The target is 2-C-methyl-D-erythritol 2,4-cyclodiphosphate synthase from Buchnera aphidicola subsp. Acyrthosiphon pisum: MRIGYGFDLHAFGSTKPLIIGGVLIPCEKGLIAHSNGDLLIHSLIDALLGATAMGDIGSFFPSNNYIYKNIDSRILLKKIWNKIILLNYDICNIDITIIAEYPKMLPYIFFMRSNLSLDLNTEIDNISIKSTTSKKIGCIGRKEAIACHSIVMLIKNKKCI

The starting design is an 86-residue minibinder: SEKEKINEEYGKQAKDFAEEWREWFLRKIKNAGSEDDVNFVKYYAAHTFNYGMEIIRMWYEKGLISKEMKEELLKLAKETLAEILQ

Co-folded model of the target and the binder:
């Protein structure tokens, strides 16, 4: 078994739609990012890369490459997941925490888990997503940014039965 | 039965989400300042509902919803998107 951890933080300040975990969340502000700004998926990519010791998202998808401008981060996730499948790993479980003062995440978590279940070809019950505020403290508490932490456990597949 | 409870919970979540997105996209179109802004909102609405339909199909394939629930939810998603795009 192998564990990986990822962290991502993005400031508000865009007119792009707010997309988290592949879900468009009704909100007047978007995040500043080169991609579509889906920090949940970015932190999960870093967790997957960490669990396999393959580096970080910036090495695979440099922000100075215009091919990745406004790209749907689920495409990036699938690219990384396809490499990990070739190493004969499966998802054991995933645990994700979103830290945001605004907007409320709870109504959208069910669909975030469903999106990741589809993208990673794993059961919804293997994916936990939680949200909390920073209690109005710091940049997140001032509604200037959102952060996300992802933890993944990978398990090796059997090659023959 | 536990299977019926799961089917109803997934159905309720999908219906509530479709209505919230419907209201939000229609409001964004109504308040748009240009035809380009309207087209941008419609592009994201199509993207959102197409992904939602893919999720509904996956739920059925995994045995989480009945065939009847799948057909109801897909119909709702298609009708809602058509309303937004008109």
């Amino acid at each position: 078994m192998r564990i990986g951890y990822g962290f991502d933080l993005h400031a508000f300040g865009s007119t792009k739609p707010l997309i988290i975990g592949g879900v468009l969340i009704p909100c007047e502000k978007g995040l500043i990012a080169h991609s579509n700004g889906d920090l949940l998926i970015h932190s999960l990519i870093d967790a997957l890369l960490g669990a396999t010791a393959m580096g970080d998202i910036g090495s695979f998808f440099p922000s100075n490459n215009y091919i990745y401008k406004n790209i749907d981060s689920r495409i990036l996730l699938k690219k990384i997941w396809n490499k990990i499948i070739l190493l004969n790993y499966d998802i054991c479980n995933i645990d994700i925490t979103i830290i945001a003062e605004y907007p409320k995440m709870l109504p959208y978590i069910f669909f975030m888990r469903s999106n990741l279940s589809l993208d990673l070809n794993t059961e919804i019950d293997n994916i936990s997503i939680k949200s909390t505020t920073s209690k109005k403290i710091g940049c997140i508490g001032r509604k200037e940014a959102i952060a996300c932490h992802s933890i993944v456990m990978l398990i090796k597949n059997k090659k023959c039965i | 039965s536990e299977k019926e409870k799961i089917n109803e919970e997934y159905g309720k979540q999908a219906k509530d989400f479709a209505e919230e997105w419907r209201e939000w996209f229609l409001r964004k179109i109504k308040n748009a300042g240009s035809e380009d802004d309207v087209n941008f909102v419609k592009y994201y609405a199509a993207h959102t509902f197409n992904y939602g339909m893919e999720i509904i199909r996956m739920w059925y394939e995994k045995g989480l919803i009945s065939k009847e629930m799948k057909e109801e939810l897909l119909k709702l998603a298609k009708e809602t998107l058509a309303e937004i795009l008109q």

Two binder helices lie against the site. The target's helices offer a largely hydrophobic face of Tyr108, Phe110, Phe111 and Leu118, interspersed with polar Ser114, Asn115 and Ser117. Its loop residues Pro17, Leu24 and Pro26 add more nonpolar surface, while Glu28, Asp72, Arg74 and Glu123 supply charges.

All structures and binding outcomes here are computational estimates, and none has been measured. Each candidate mutates the working design, the best so far, and is compared with it.

## Candidate 1: E20D

What happens when E20D shortens an acidic side chain on binder helix 1?

Predicted binding is reduced, so Glu20 stays. Glutamate hydrogen-bonds to target Tyr108 and lies against both that ring and Pro26. Aspartate keeps the bond but loses the packing, suggesting that the extra methylene supplies useful nonpolar contact.

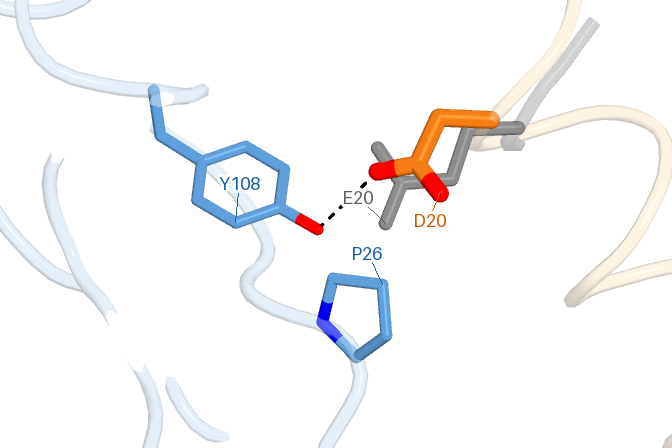
E20D is shown beside target Pro26 and Tyr108, with the old side chain gray, the new one orange and target residues blue. Dashes in these pictures mark polar contacts in a single prediction; the text follows the consensus of the predictions, so the two can differ.

## Candidate 2: Q13L and E54L

How do two leucines fare, Q13L on helix 1 and E54L on helix 2?

They bring a large predicted loss and are dropped. Binder Gln13 rests on target Phe110, while Glu54 only grazes Leu118. Leucine might seem suited to such partners, but the mutant cannot be placed reliably on the target, leaving the loss unexplained.

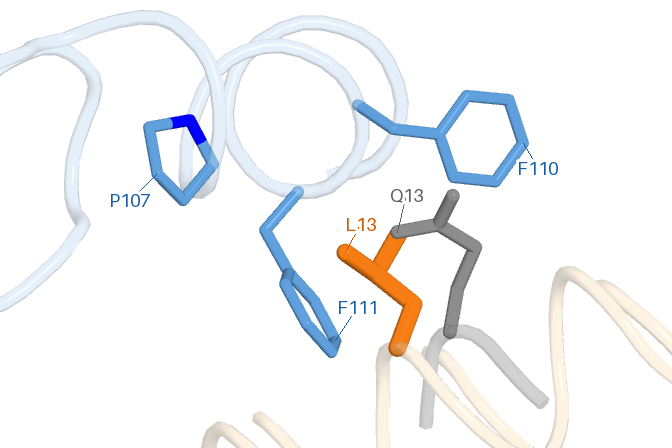
Q13L appears with target Pro107, Phe110 and Phe111.

## Candidate 3: W24M and E54Y

What follows from W24M on helix 1 together with E54Y on helix 2?

The modelled interaction gets much weaker, and neither is kept. Binder Trp24 covers target Leu24 and Pro26, which flexible methionine may do poorly. Tyrosine also adds bulk near target Leu118. With no dependable model of this complex, either mutation could be responsible.

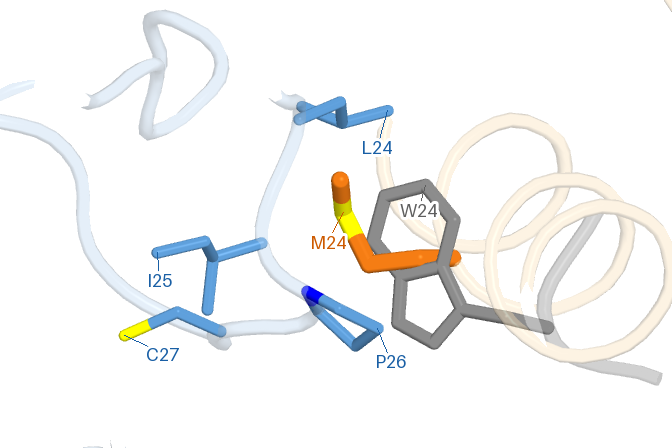
W24M is drawn near target Leu24, Ile25, Pro26 and Cys27.

## Candidate 4: W24L and K28R

How does the design respond to W24L and K28R, one turn apart on helix 1?

The pair is expected to hurt badly and is discarded. It replaces the ring over target Leu24 and Pro26, and the lysine that forms a salt bridge with target Glu28. The resulting binding geometry is uncertain. Since arginine preserves the charge, suspicion falls on losing Trp24, though that change is not isolated.

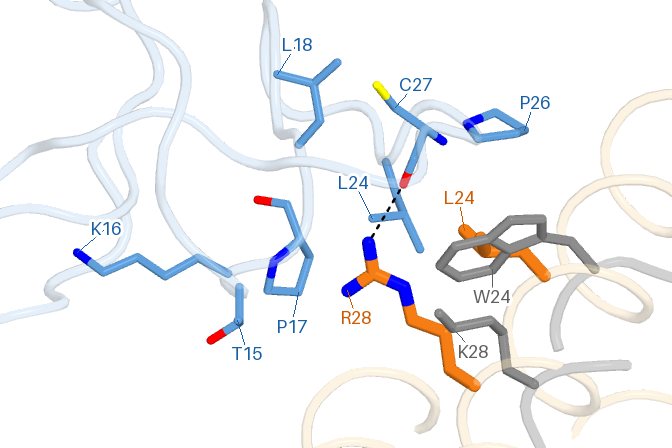
W24L and K28R are shown with target residues including Pro17, Leu24 and Pro26.

## Candidate 5: W21V and W59Y

What if two other tryptophans change, through W21V on helix 1 and W59Y on helix 2?

The predicted effect is strongly negative, so both tryptophans stay. Binder Trp21 hydrogen-bonds to the backbone of target Leu24. Trp59 nestles against target Phe110, Phe111 and Ser114, also bonding to the serine. Valine's side chain cannot hydrogen-bond and tyrosine has a smaller ring, but no trustworthy complex emerges to distinguish these possible costs.

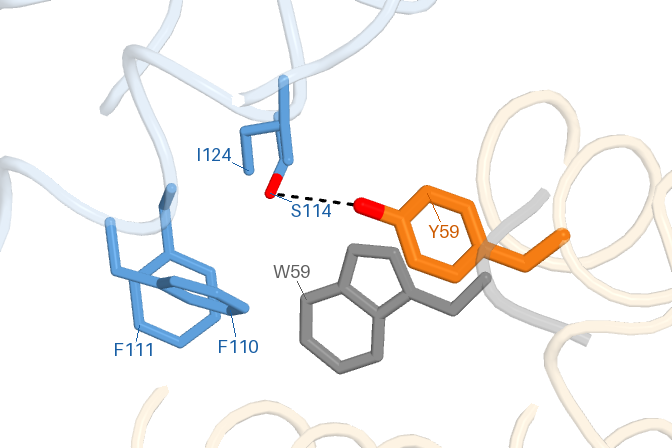
W59Y sits among target Phe110, Phe111, Ser114 and Ile124.

## Candidate 6: Y51N

What does Y51N do by putting a small amide on helix 2?

Predicted binding is improved, and this becomes the working design. Binder Tyr51 hydrogen-bonds to target Asp72 and leans on Arg74, whereas Asn51 hydrogen-bonds to both Arg74 and Asn115. A compact group that can donate and accept hydrogen bonds appears to suit this polar patch.

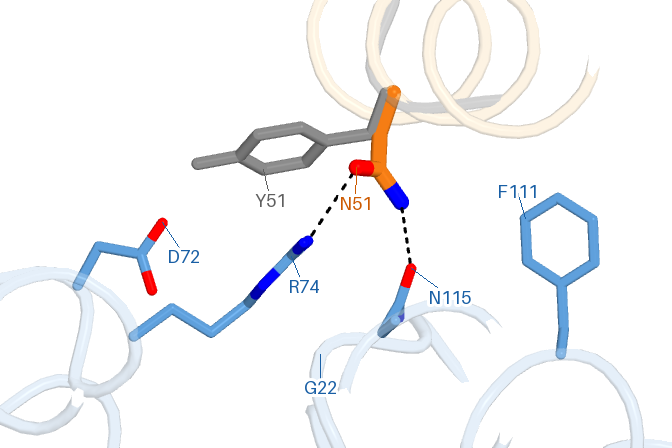
Y51N is pictured with target Asp72, Arg74 and Asn115.

## Candidate 7: Y10W and I55T

Where do Y10W on helix 1 and I55T on helix 2 lead?

They lead to a large predicted loss and are set aside. Binder Tyr10 contacts target Phe110 and Ile124, but tryptophan meets Phe111 instead. Of Ile55's target partners, Phe111, Ser114 and Leu118, the smaller, more polar threonine keeps only Leu118. Binder Lys28 also loses its salt bridge, so the disturbance seems to spread.

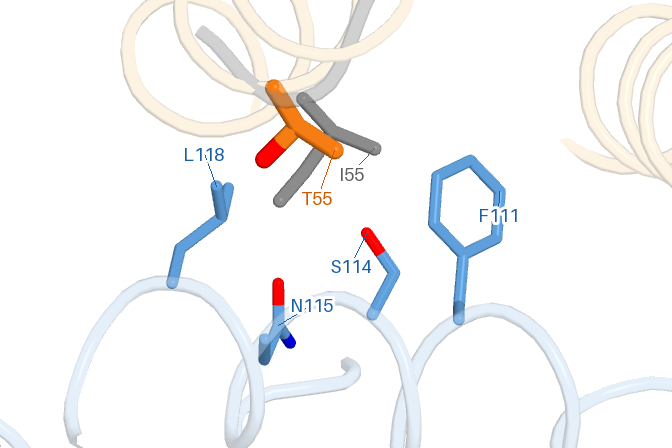
I55T is shown facing target Phe111, Ser114, Asn115 and Leu118.

## Candidate 8: Y44L and I55L

How does helix 2 take to Y44L with I55L?

Predicted binding is essentially unchanged, and the working design stands. Binder position 44 keeps target Pro17 but gives up Leu24. Position 55 trades target Phe111 for Asn115 while retaining Ser114 and Leu118. The mutations may each be neutral, or may offset one another.

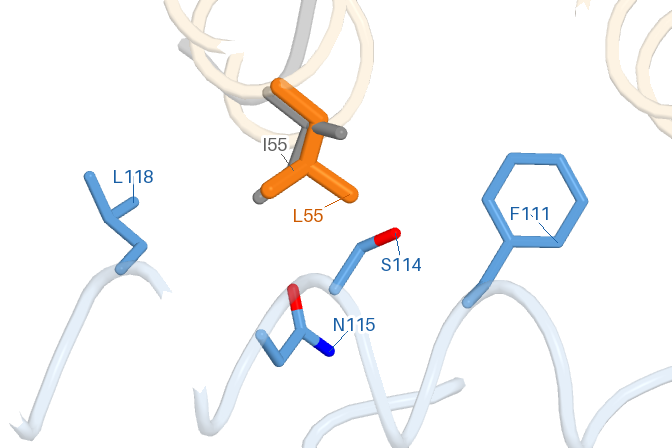
I55L appears beside target Phe111, Ser114, Asn115 and Leu118.

## Candidate 9: G52M and M58T

What comes of relocating a methionine along helix 2 with G52M and M58T?

Predicted binding falls sharply, and both are rejected. Binder Met52 presses on target Phe111, which glycine hardly reaches, but Thr58 retains only Leu118 of Met58's target partners Ser114, Ser117 and Leu118. Binder Glu20 also loses its hold on target Tyr108. Added bulk at 52 may shift the binder, and threonine may be too short at 58.

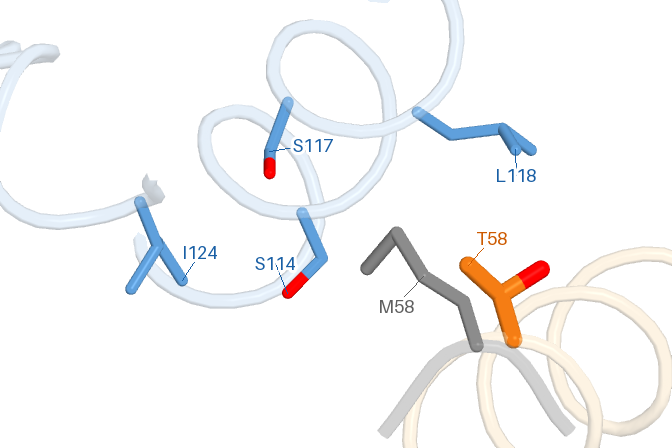
M58T is drawn with target Ser114, Ser117, Leu118 and Ile124.

## Candidate 10: Q13K and K62R

What is the effect of Q13K on helix 1 plus K62R on helix 2?

The modelled interaction gets stronger, and both join the working design. Binder Lys13 rests on target Phe110 as glutamine does. Arg62 exchanges lysine's salt bridge with target Glu123 for hydrogen bonds to the Ser117 side chain and the backbones of Ser117 and Thr122. Arginine's multiple donors plausibly explain the gain, although Lys13 may contribute.

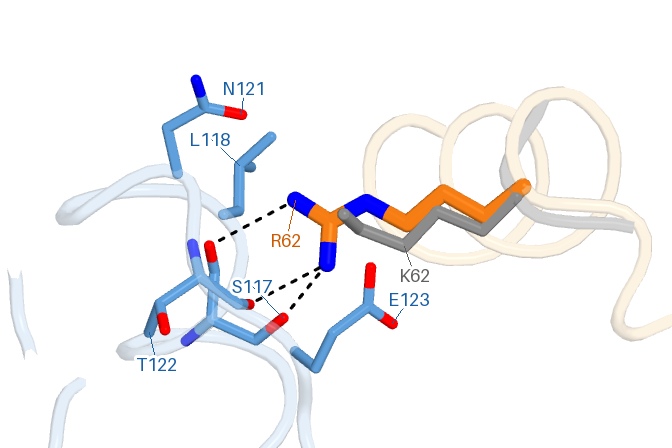
K62R is shown near target Ser117, Thr122 and Glu123.

## Candidate 11: W24F and N51D

How do W24F on helix 1 and N51D on helix 2 compare with the residues they replace?

Their predicted effect is negative, so Trp24 and Asn51 remain. Binder Phe24 still contacts target Leu24 and Pro26, with a smaller ring. Asp51 forms a salt bridge with target Arg74, but loses the Asn115 bond and sits near negatively charged Asp72. Repulsion, reduced aromatic surface or both may outweigh the new ion pair.

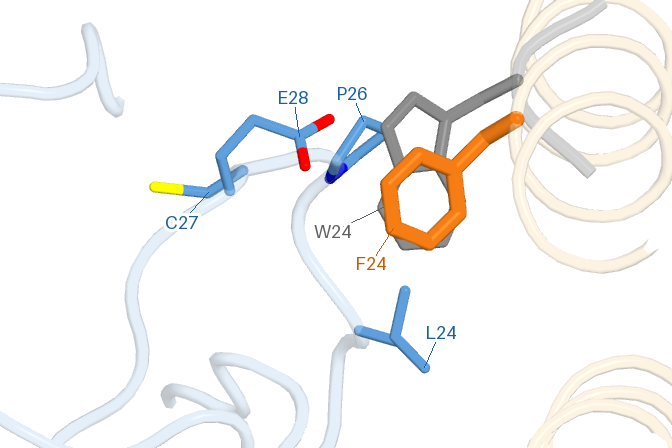
W24F appears with target Leu24, Pro26, Cys27 and Glu28.

## Candidate 12: F17M

What happens when F17M swaps a ring on helix 1 for a flexible chain?

The result is a predicted gain, and Met17 is carried forward. Binder Phe17 touches target Pro107, Tyr108 and Phe111, while methionine touches only the two aromatics. The contacts alone do not explain the improvement, though methionine may fit against those rings more comfortably.

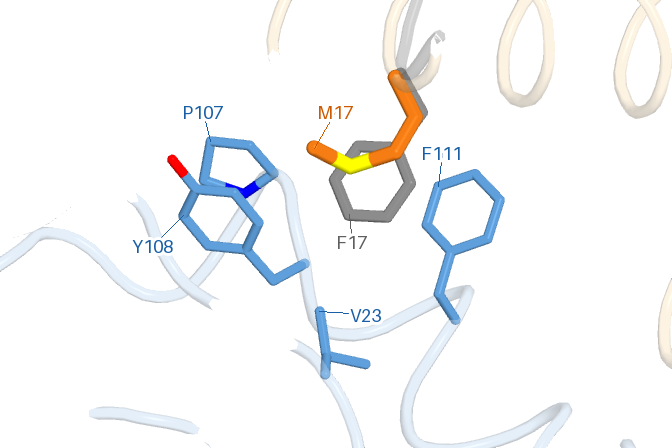
F17M is pictured among target Val23, Pro107, Tyr108 and Phe111.

## Candidate 13: K13M

Does removing a charge from helix 1 with K13M make a difference?

The modelled interaction stays about as strong, so Lys13 is retained. Both side chains lie against target Phe110 and Phe111. This suggests that lysine serves here mainly through its hydrocarbon stem, which methionine can mimic.

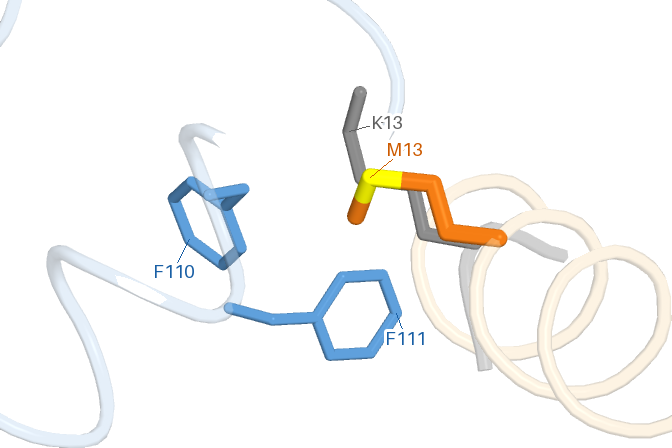
K13M is shown against target Phe110 and Phe111.

## Candidate 14: M17F and Y44L

What results from pairing M17F on helix 1 with Y44L on helix 2?

Predicted binding is reduced, and neither is adopted. Binder Phe17 regains target Pro107, while Leu44 keeps target Pro17 and Leu24 but loses Ile19. The outcome agrees with the earlier preference for methionine at 17, although Y44L could share the cost.

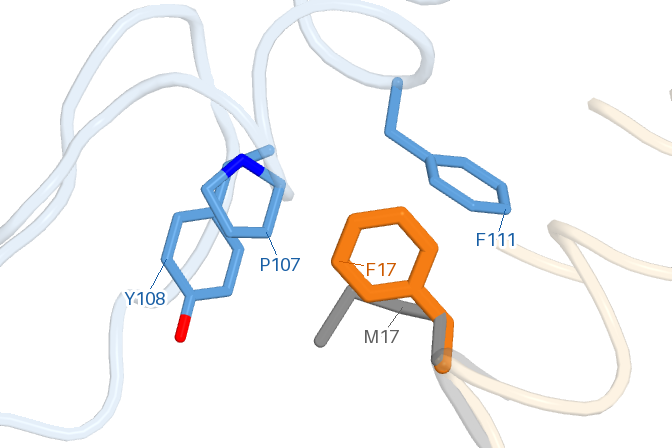
M17F is drawn beside target Pro107, Tyr108 and Phe111.

## Candidate 15: I55L and L64K

How does I55L on helix 2 fare alongside L64K in a binder loop?

The pair is expected to help slightly and enters the working design. Leu55, branched differently from isoleucine, adds target Asn115 to its contacts with Ser114 and Leu118. Binder position 64 goes from brushing target Ile124 to brushing Glu123, where a positive charge may be welcome. Either could supply the small advantage.

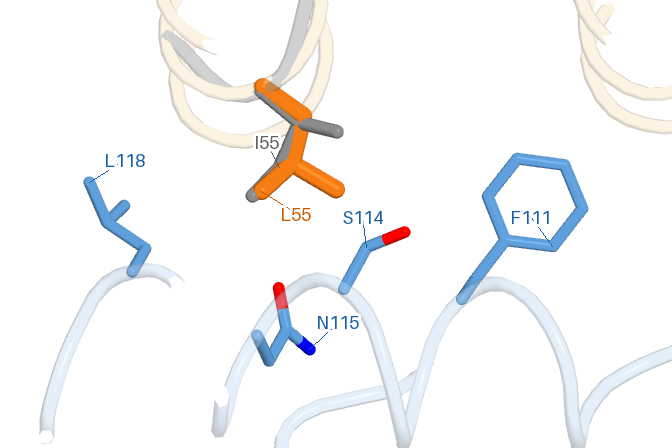
I55L is pictured with target Phe111, Ser114, Asn115 and Leu118.

## Candidate 16: Y44L

What does Y44L on helix 2 do by itself?

Its predicted effect is roughly neutral, and Tyr44 stays. Leucine maintains the contact with target Pro17 and lets go of Leu24, so tyrosine's longer reach appears dispensable in this design.

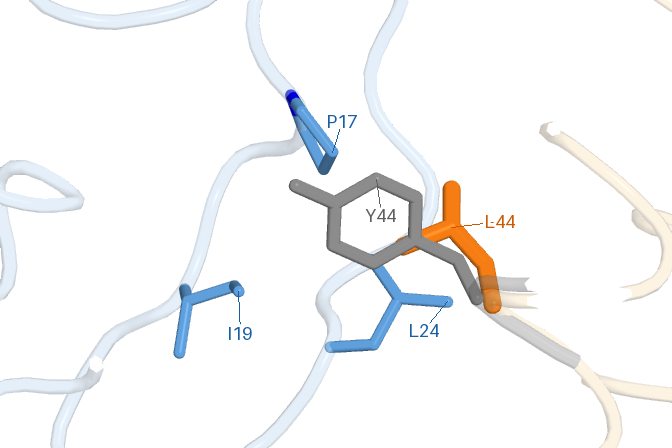
Y44L appears near target Pro17, Ile19 and Leu24.

## Candidate 17: E23K

What follows when E23K reverses a charge on helix 1?

Predicted binding is about the same, and the mutation is not kept. Neither glutamate nor lysine makes lasting contact with the target, which probably explains the indifference.

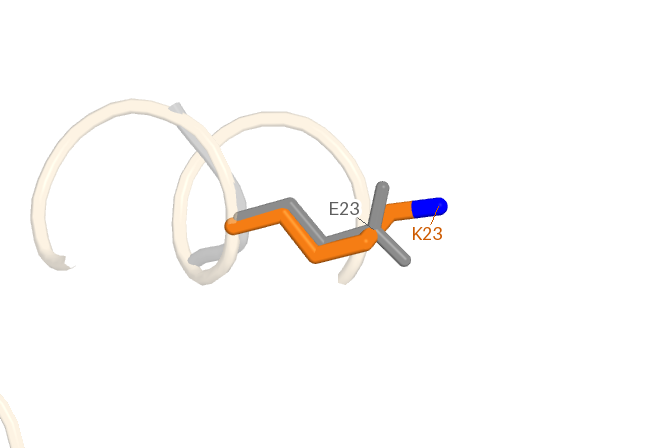
E23K is shown with no target residue close enough to draw.

## The resulting design

Candidate 15 is the best overall: SEKEKINEEYGKKAKDMAEEWREWFLRKIKNAGSEDDVNFVKYYAAHTFNNGMELIRMWYERGKISKEMKEELLKLAKETLAEILQ

It carries Q13K, F17M, Y51N, I55L, K62R and L64K. Its interface is modelled with confidence, and its predicted binding is far better than that of the starting design.

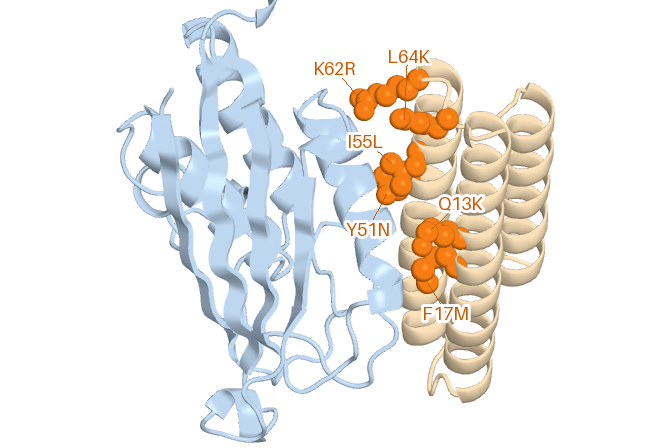
The whole complex shows the target in pale blue and the binder in pale orange, with side chains that differ from the start as orange spheres.

## What this target wants

The predictions favor a broad hydrophobic surface with well-matched hydrogen bonds. Binder Tyr10, Met17 and Trp59 cover the target's aromatic cluster of Tyr108, Phe110 and Phe111, with methionine preferred over phenylalanine at 17. Lysine or methionine serves at 13. Binder Leu55 and Met58 supply nonpolar bulk over target Ser114 and Leu118, while Trp21, Trp24 and Phe25 engage the target loop around Leu24.

Among polar binder residues, the favored choices are glutamate at 20 for target Tyr108, a neutral amide at 51 for Arg74 and Asn115, and probably arginine at 62 for Ser117 and Thr122. Position 23 tolerates lysine, and 44 tolerates leucine.

The predictions argue against shortening binder Glu20. More tentatively, because the evidence comes from paired mutations, they disfavor replacing the interface tryptophans, putting threonine at 55 or 58, enlarging Gly52, swapping Glu54 for leucine or tyrosine, and placing an acid at 51 beside target Asp72.